Client: My target is a DUF1488 domain-containing protein from Paraburkholderia, possibly just one domain of it: MEKPEFEPQILASRQGVSFRLVRGQTLVECVITTAALEAHFWLEDRADDLRILRTFRDGYSRIRAIAERKLLAHLGARVELTPDDFGRH

My starting design is a 91-residue minibinder: ERRFAEMSREELEEEFDALFREVRRLERRAERLGASEEVRADIRMLRRMVRRWEDYVEDTGPEDEGYEAYLTDVQAQFYIVLRRVRRALAQ

Predicted starting complex, target first:
């Protein structure tokens, strides 16, 4: 069971949760959209901030795995996870 | 305890039915006890998860890419939430 090394934060727009990954000596800025949390992590519509962050933490190991996979495929970019980044697996 | 990914379709169907009944019992208990909105939201999430799994295994099997990983991940998340709800309603 994994948890974030850095405290996740809800974006000011409330349209996503930002978090960071460590790759070697660099930090990679990542975002998962609330749309992705709703579609693949069972977040309810109109959830408050505490609910959003709890949902993120409950699903972090899966979120991190997808983010790392996307980072490998798209060198040097910030990572944004949208509903399309998650499938049945 | 027992991994979803190691169960047959028939076993999964039985397990999901049992889990759905458990979620329904927790729902009724939360109502009776006047549980917080946070606990109620967790229970709604558990209900949605079980229904989604019933749909998923209808069309997906061990031969499909990502089946084991998906079931492993969702089982882990389900039991994190389930244990939290059980603790809240036991107090």
């Amino acid at each position: 069971m994994e948890k974030p090394e850095f405290e996740p934060q809800i974006l000011a727009s409330r349209q996503g949760v930002s978090f960071r990954l460590v790759r070697g000596q660099t930090l990679v800025e990542c975002v998962i959209t609330t749309a992705a949390l709703e579609a693949h992590f069972w977040l309810e519509d109109r959830a408050d901030d505490l609910r959003i962050l709890r949902t993120f933490r409950d699903g972090y190991s899966r979120i991190r795995a997808i983010a790392e996979r996307k980072l490998l495929a798209h060198l040097g970019a910030r990572v944004e996870l949208t509903p399309d980044d998650f499938g049945r697996h | 305890e027992r991994r979803f990914a190691e169960m047959s379709r028939e076993e999964l169907e039985e397990e999901f039915d049992a889990l759905f009944r458990e979620v329904r019992r927790l729902e009724r208990r939360a109502e009776r006890l006047g549980a917080s909105e946070e606990v109620r939201a967790d229970i709604r999430m558990l209900r949605r998860m079980v229904r989604r799994w019933e749909d998923y295994v209808e069309d997906t099997g061990p031969e499909d890419e990502g089946y084991e990983a998906y079931l492993t991940d969702v089982q882990a998340q389900f039991y994190i939430v389930l244990r939290r709800v059980r603790r809240a309603l036991a107090q």

How does it sit on the target?

Consultant: Every structure and outcome here is predicted rather than measured. The binder uses its second and third helices. On helix 2, Glu38, Asp42 and Arg44 form salt bridges with target Arg54, Arg51 and Glu44 respectively, while Met45 and Met49 lie against target Trp42. On helix 3, Val74 and Gln77 also meet that tryptophan, Tyr70 touches target His89, and Arg84 pairs with target Asp58. Each variant is compared with the reference, the best design so far.

Client: Is p.Glu38Asp in the binder tolerated without loss of affinity?

Consultant: Yes, and predicted affinity even improves greatly. The shorter acid keeps the salt bridge to target Arg54 and adds a backbone hydrogen bond with target Arg51. Perhaps it lets the helix sit closer. Contacts around target Trp42 shift too, with binder Arg52 arriving as Val74 and Gln77 withdraw. This becomes the reference.

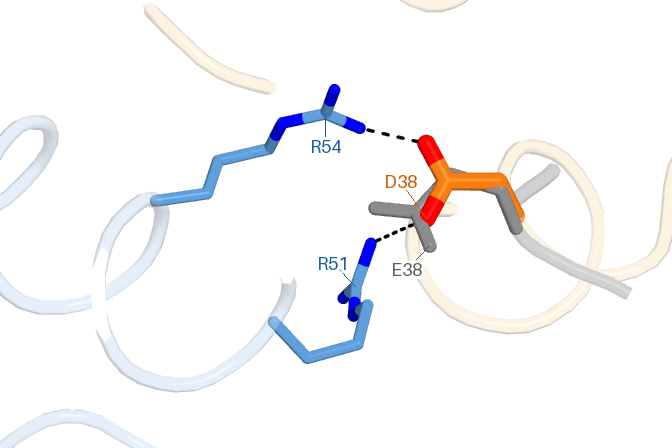
Binder p.Glu38Asp beside target Arg51 and Arg54, with the old side chain gray, the new one orange and target residues blue. Here and below, any dashes link polar atoms that lie close in one sampled model; the description keeps to bonds found in a majority of the models.

Client: What happens to affinity with p.Met45Ser + p.Asp73Gly?

Consultant: Predicted affinity falls sharply. In the reference, Met45 rests on target Trp42 and Asp73 pairs with target Arg62. Such small replacements probably forfeit both, and glycine may loosen helix 3. The variant has no reliable placement, though, and neither change can be singled out.

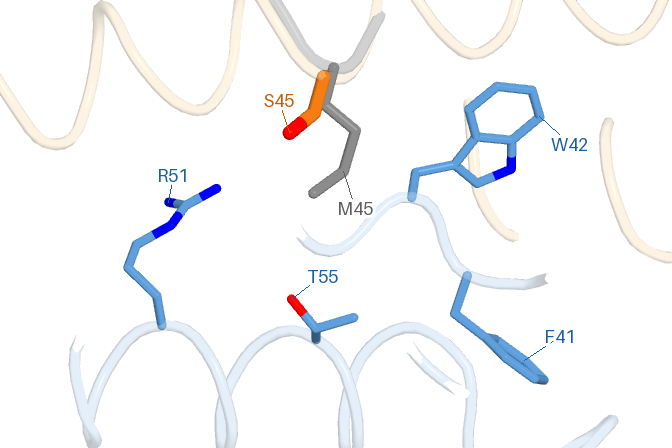
The p.Met45Ser change, overlaid on the reference pose, near target Phe41, Trp42, Arg51 and Thr55.

Client: Does p.Asp42Leu + p.Met49Ile improve complementarity at the interface?

Consultant: No, modelled binding is far worse, with no dependable docked arrangement. Leucine cannot reproduce the aspartate's salt bridge to target Arg51, and branched isoleucine may fit target Trp42 less well than flexible methionine. Either or both could be responsible.

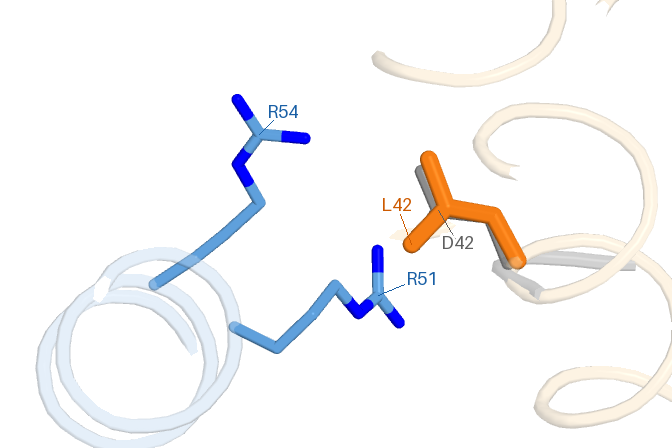
The p.Asp42Leu change, overlaid on the reference pose, near target Arg51 and Arg54.

Client: Does p.Asp38Gln weaken or strengthen the association?

Consultant: It weakens the predicted association. Glutamine hydrogen-bonds to target Arg51 but lacks the charge for a salt bridge with target Arg54. Binder Arg44 also loses its pairing with target Glu44. Since glutamate likewise trails aspartate, position 38 seems to favor a short acid.

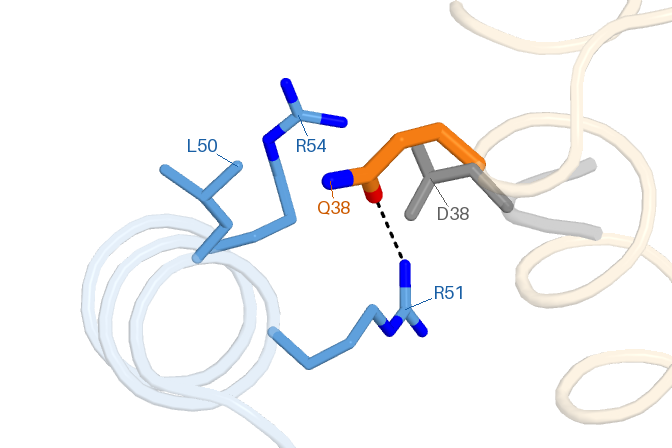
The p.Asp38Gln change beside target Leu50, Arg51 and Arg54.

Client: Is p.Gln77Val expected to enhance or reduce affinity?

Consultant: It is expected to reduce it greatly. Glutamine hydrogen-bonds to the backbone of target Phe41 and lies against target Asp58, whereas valine only grazes target Asp58 and Gly59. It is probably too short to span the gap from helix 3.

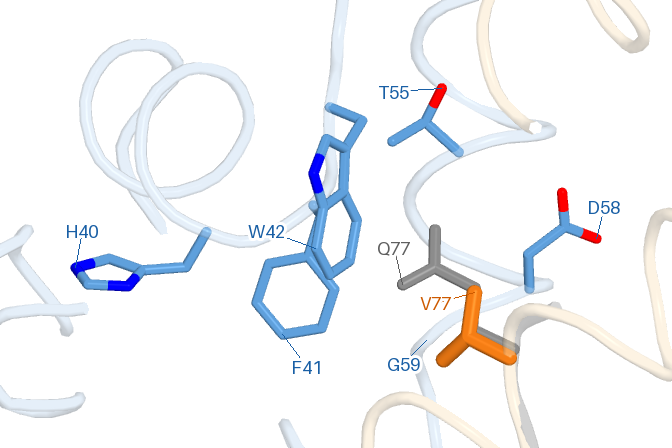
The p.Gln77Val change among target Phe41, Trp42, Asp58 and Gly59.

Client: Is p.Met45Asp + p.Ile80Lys tolerated?

Consultant: No, much of the predicted affinity is lost, and the binder's placement becomes uncertain. Met45 ordinarily meets target Trp42, and Ile80 meets target Met1 and Asp58. Charged groups are costly to bury, which may explain why this pair substitutes so poorly for two hydrophobic residues.

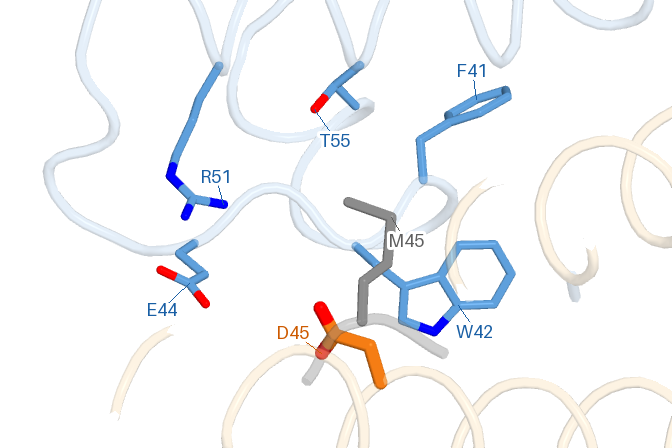
The p.Met45Asp change near target Phe41, Trp42, Glu44 and Arg51.

Client: What happens to affinity when p.Ala41Gln + p.Arg84Lys is introduced?

Consultant: Computed affinity drops steeply, and no trustworthy complex emerges. Ala41 just brushes target Glu44 and Arg51, so glutamine may crowd that spot. Lysine keeps the charge of Arg84 but may miss its salt bridge to target Asp58 and its packing against target Arg54. The two effects cannot be separated.

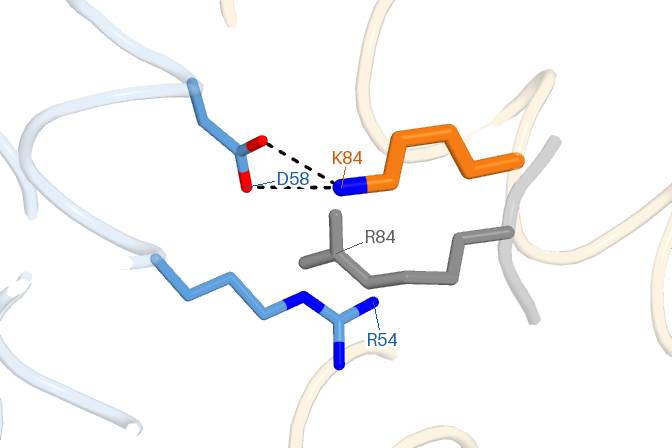
The p.Arg84Lys change beside target Arg54 and Asp58.

Client: Does p.Asp73Glu improve the fit?

Consultant: No, predicted binding is essentially unchanged. Both acids lie against target Arg62 and form a salt bridge with it, so the flexible arginine apparently accommodates either length. The reference keeps Asp73.

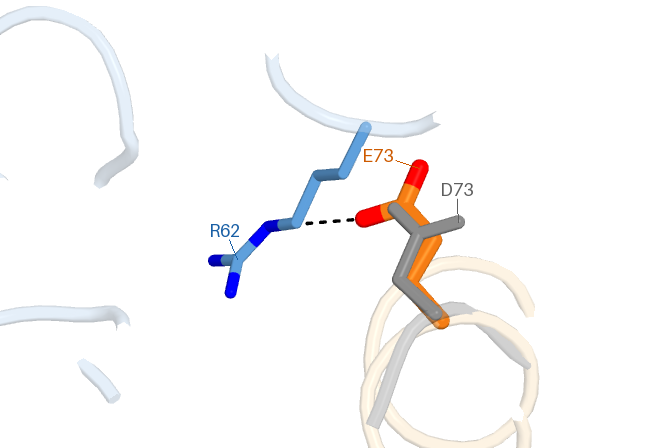
The p.Asp73Glu change beside target Arg62.

Client: Does p.Asp42Glu weaken or strengthen binding?

Consultant: It weakens modelled binding. Aspartate pairs with target Arg51, but the longer glutamate switches to target Arg54 and comes near target Asp58. The change of partner and the repulsion between acids are plausible costs.

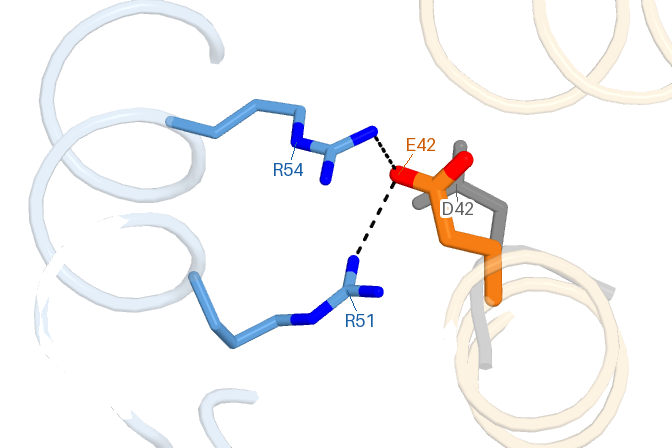
The p.Asp42Glu change beside target Arg51 and Arg54.

Client: Should I expect p.Arg83Tyr to be affinity-enhancing or affinity-reducing?

Consultant: It is expected to be neither. This helix 3 position makes no consistent contact with the target as arginine or as tyrosine, which fits the similar result. Arg83 stays.

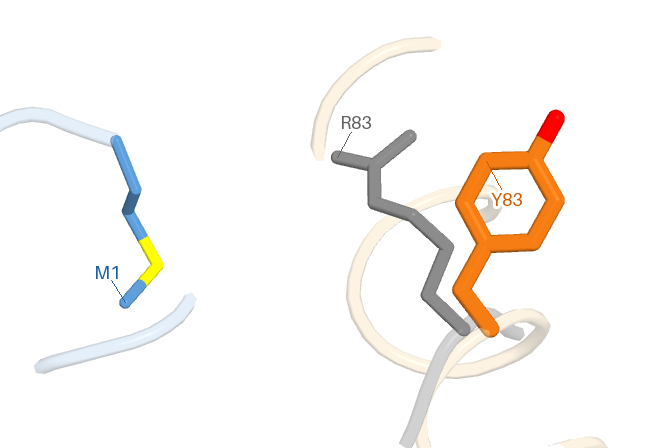
The p.Arg83Tyr change, shown with target Met1.

Client: Can the binder take p.Arg44Lys without losing affinity?

Consultant: No, it loses predicted affinity. Arginine forms a salt bridge with target Glu44, while lysine finds no lasting partner. The backbone hydrogen bond between binder Asp38 and target Arg51 also goes. Arginine's reach and broad charged tip seem to matter beyond charge alone.

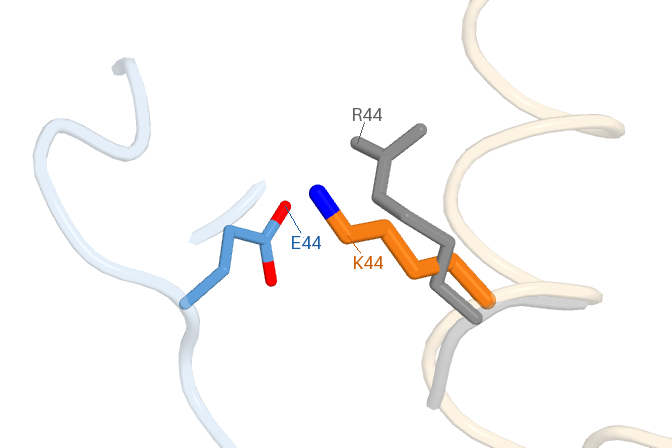
The p.Arg44Lys change, shown with target Glu44.

Client: What does p.Val74Thr do to affinity?

Consultant: Predicted affinity rises. Valine only skims target Arg62, whereas threonine settles against target Trp42. Binder Val81 gains contact with target Asp58, although binder Asp73 loses its salt bridge. A similarly sized but more polar residue may suit this spot between a ring and a charge. The reference now carries Asp38 and Thr74.

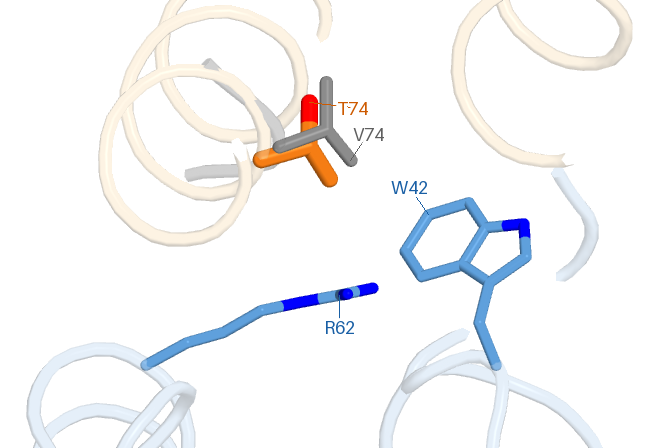
The p.Val74Thr change near target Trp42 and Arg62.

Client: Does p.Asp38Glu + p.Tyr70Ser improve complementarity?

Consultant: No, computed binding worsens greatly. Glu38 pairs with target Arg51 and Arg54 but approaches the like charge of target Asp48. Serine gives up the tyrosine's packing against target Arg62 and His89. The earlier comparison of the two acids suggests that Glu38 contributes, and losing the ring may add to the cost.

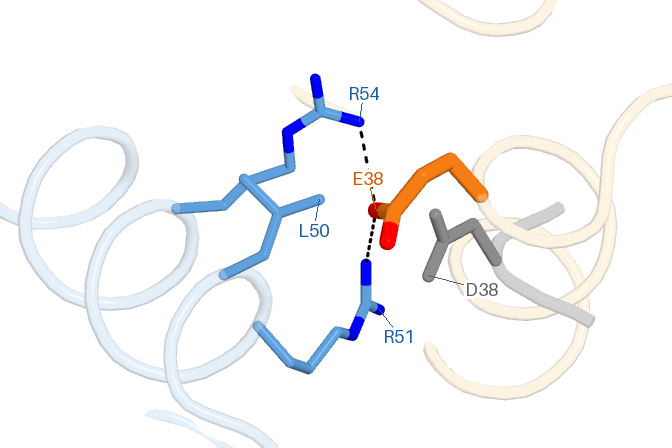
The p.Asp38Glu change beside target Leu50, Arg51 and Arg54.

Client: Does p.Ala41Tyr + p.Val81His loosen or tighten the association?

Consultant: It is predicted to loosen it greatly. Tyr41 keeps alanine's contact with target Arg51 and adds a hydrogen bond to the backbone of target Glu44. His81, like valine, touches target Asp58. However, binder Asp42 switches from target Arg51 to Arg54, and binder Gln77 loses target Phe41 and Asp58. The combined bulk may displace existing contacts.

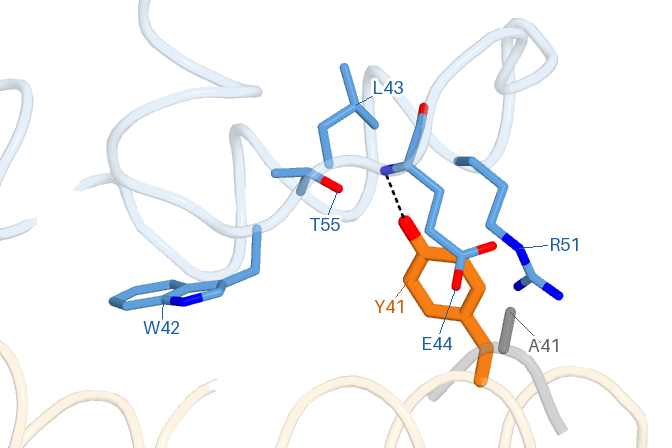
The p.Ala41Tyr change near target Trp42, Glu44 and Arg51.

Client: Is p.Asp38His + p.Val81Ala expected to raise or lower affinity?

Consultant: It is expected to lower it. Histidine rests against target Leu50 and Arg51 but lacks the aspartate's salt bridge to target Arg54. Alanine scarcely reaches target Asp58, which valine contacts. Both losses may contribute.

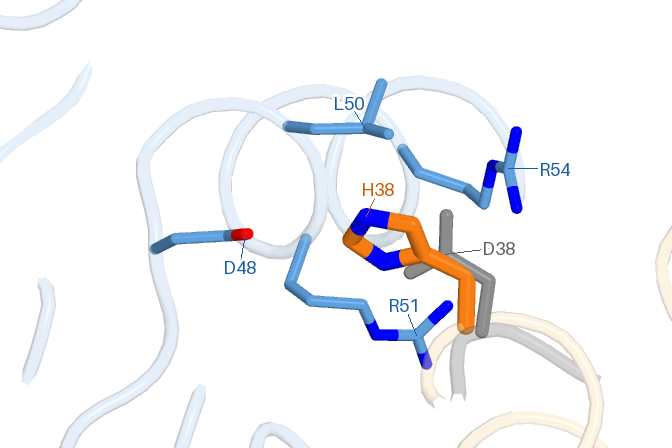
The p.Asp38His change among target Asp48, Leu50, Arg51 and Arg54.

Client: Is p.Arg52Ser + p.Thr74Ser tolerated?

Consultant: Yes, with predicted affinity about the same. Both serines retain contact with target Trp42, Ser52 adds a hydrogen bond to it, and binder Tyr70 now meets it too. These gains may offset the smaller side chains. The pair is not carried forward.

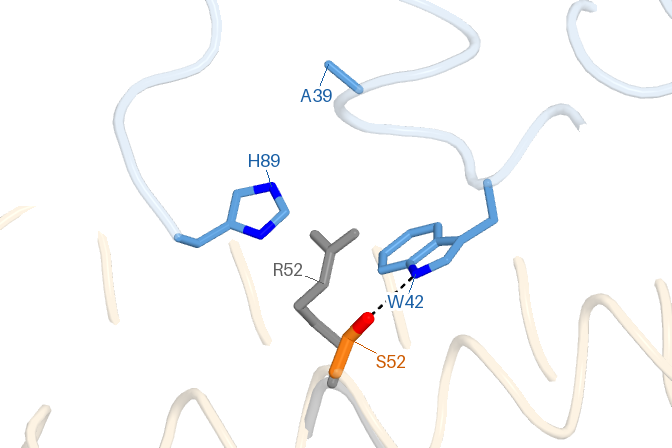
The p.Arg52Ser change near target Ala39, Trp42 and His89.

Client: How does affinity respond to p.Ala76Arg + p.Gln77Met?

Consultant: Modelled affinity rises. Arg76 hydrogen-bonds to target Ser61, where alanine has no stable contact. Met77 trades glutamine's hydrogen bond to the backbone of target Phe41 for packing against that residue, while still meeting target Trp42 and Asp58. Either the new polar link or the hydrophobic fit could explain the gain. Both changes join the reference.

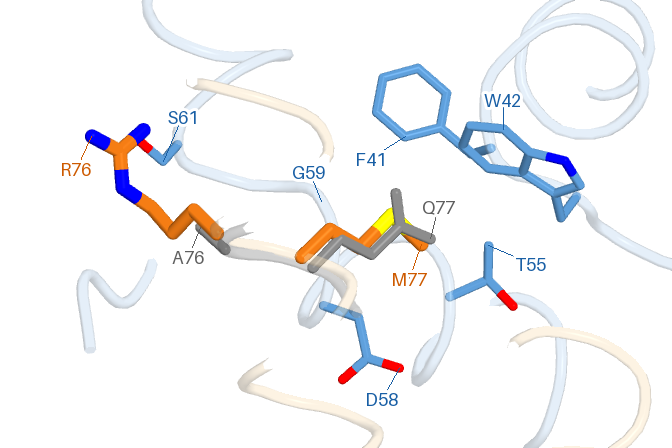
The p.Ala76Arg + p.Gln77Met changes near target Phe41, Trp42, Asp58 and Ser61.

Client: Does p.Met77Arg make the surfaces more complementary?

Consultant: No, predicted binding is much worse. Arginine hydrogen-bonds to the backbone of target Phe41 but loses methionine's contact with target Trp42. Binder Thr74 and Val81 lose their packing as well. Length alone seems insufficient, and a bulky charged tip probably fits poorly beside these aromatic residues.

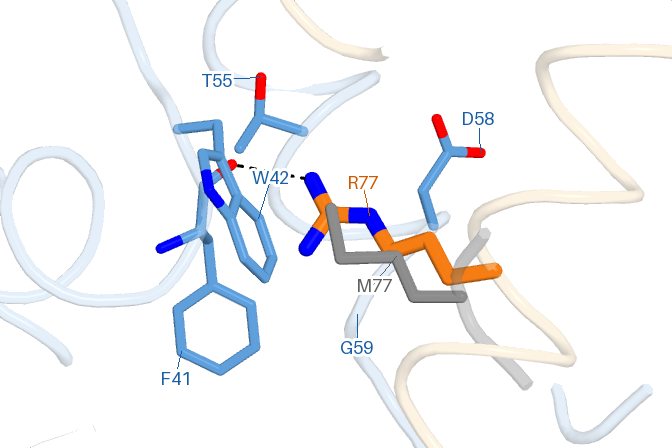
The p.Met77Arg change among target Phe41, Trp42, Asp58 and Gly59.

Client: Does p.Arg52Glu + p.Thr74Asn weaken or strengthen the association?

Consultant: It weakens the computed association. Both positions still touch target Trp42. Glu52 hydrogen-bonds to it, replacing arginine's bond to the backbone of target Ala39, and Asn74 adds a hydrogen bond to target Arg62. These contacts do not readily explain the decline.

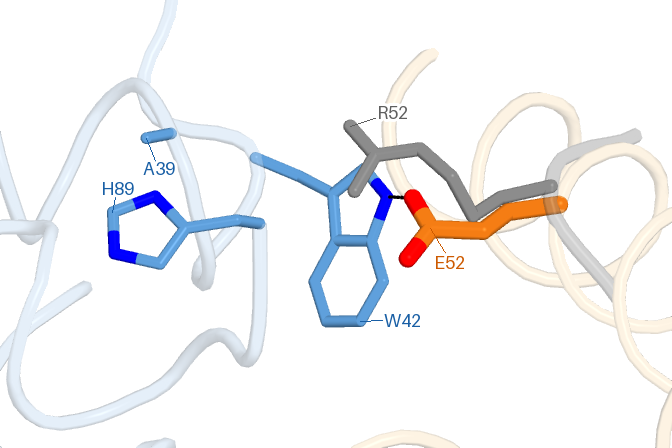
The p.Arg52Glu change near target Ala39, Trp42 and His89.

Client: Which design ranks highest overall?

Consultant: The one carrying p.Glu38Asp + p.Val74Thr + p.Ala76Arg + p.Gln77Met. It ranks far above the start, with a confidently predicted interface. Its sequence is: ERRFAEMSREELEEEFDALFREVRRLERRAERLGASEDVRADIRMLRRMVRRWEDYVEDTGPEDEGYEAYLTDTQRMFYIVLRRVRRALAQ

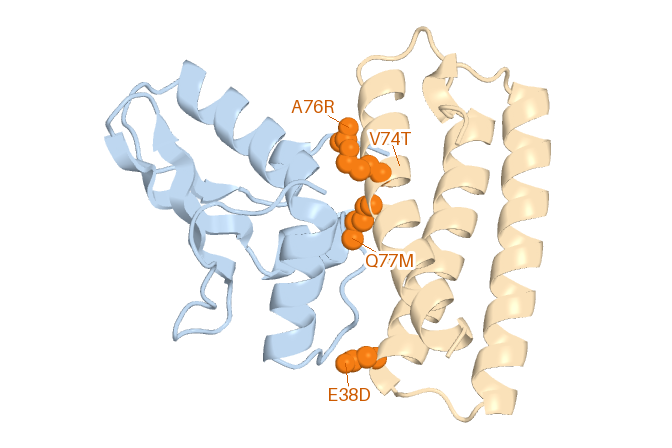
The final complex, with the target pale blue, the binder pale orange and side chains that differ from the start as orange spheres.

Client: So what does this target want from a binder?

Consultant: The predictions favor close packing around target Trp42, supplied by binder Met45, Arg48, Met49, Arg52, Thr74 and Met77. Position 77 does best with a long, uncharged side chain, methionine or glutamine, and poorly with valine or arginine. Position 74 prefers threonine to valine, and serines at 52 and 74 are tolerated together.

Around that center, they favor charges with a particular reach. Aspartate beats glutamate at binder positions 38 and 42, near target Arg51 and Arg54, although Asp38 is not among the final design's steady contacts. Arginine beats lysine at binder position 44, opposite target Glu44, while position 73 accepts either acid. Binder Arg76 reaches target Ser61, and binder Arg84 pairs with target Asp58, but neither is assessed alone.

The predictions also argue against small polar or charged replacements for binder Met45, Tyr70 and Ile80, and against added bulk at Ala41 and Val81. Those warnings rest on paired changes, so they are less certain for any one position.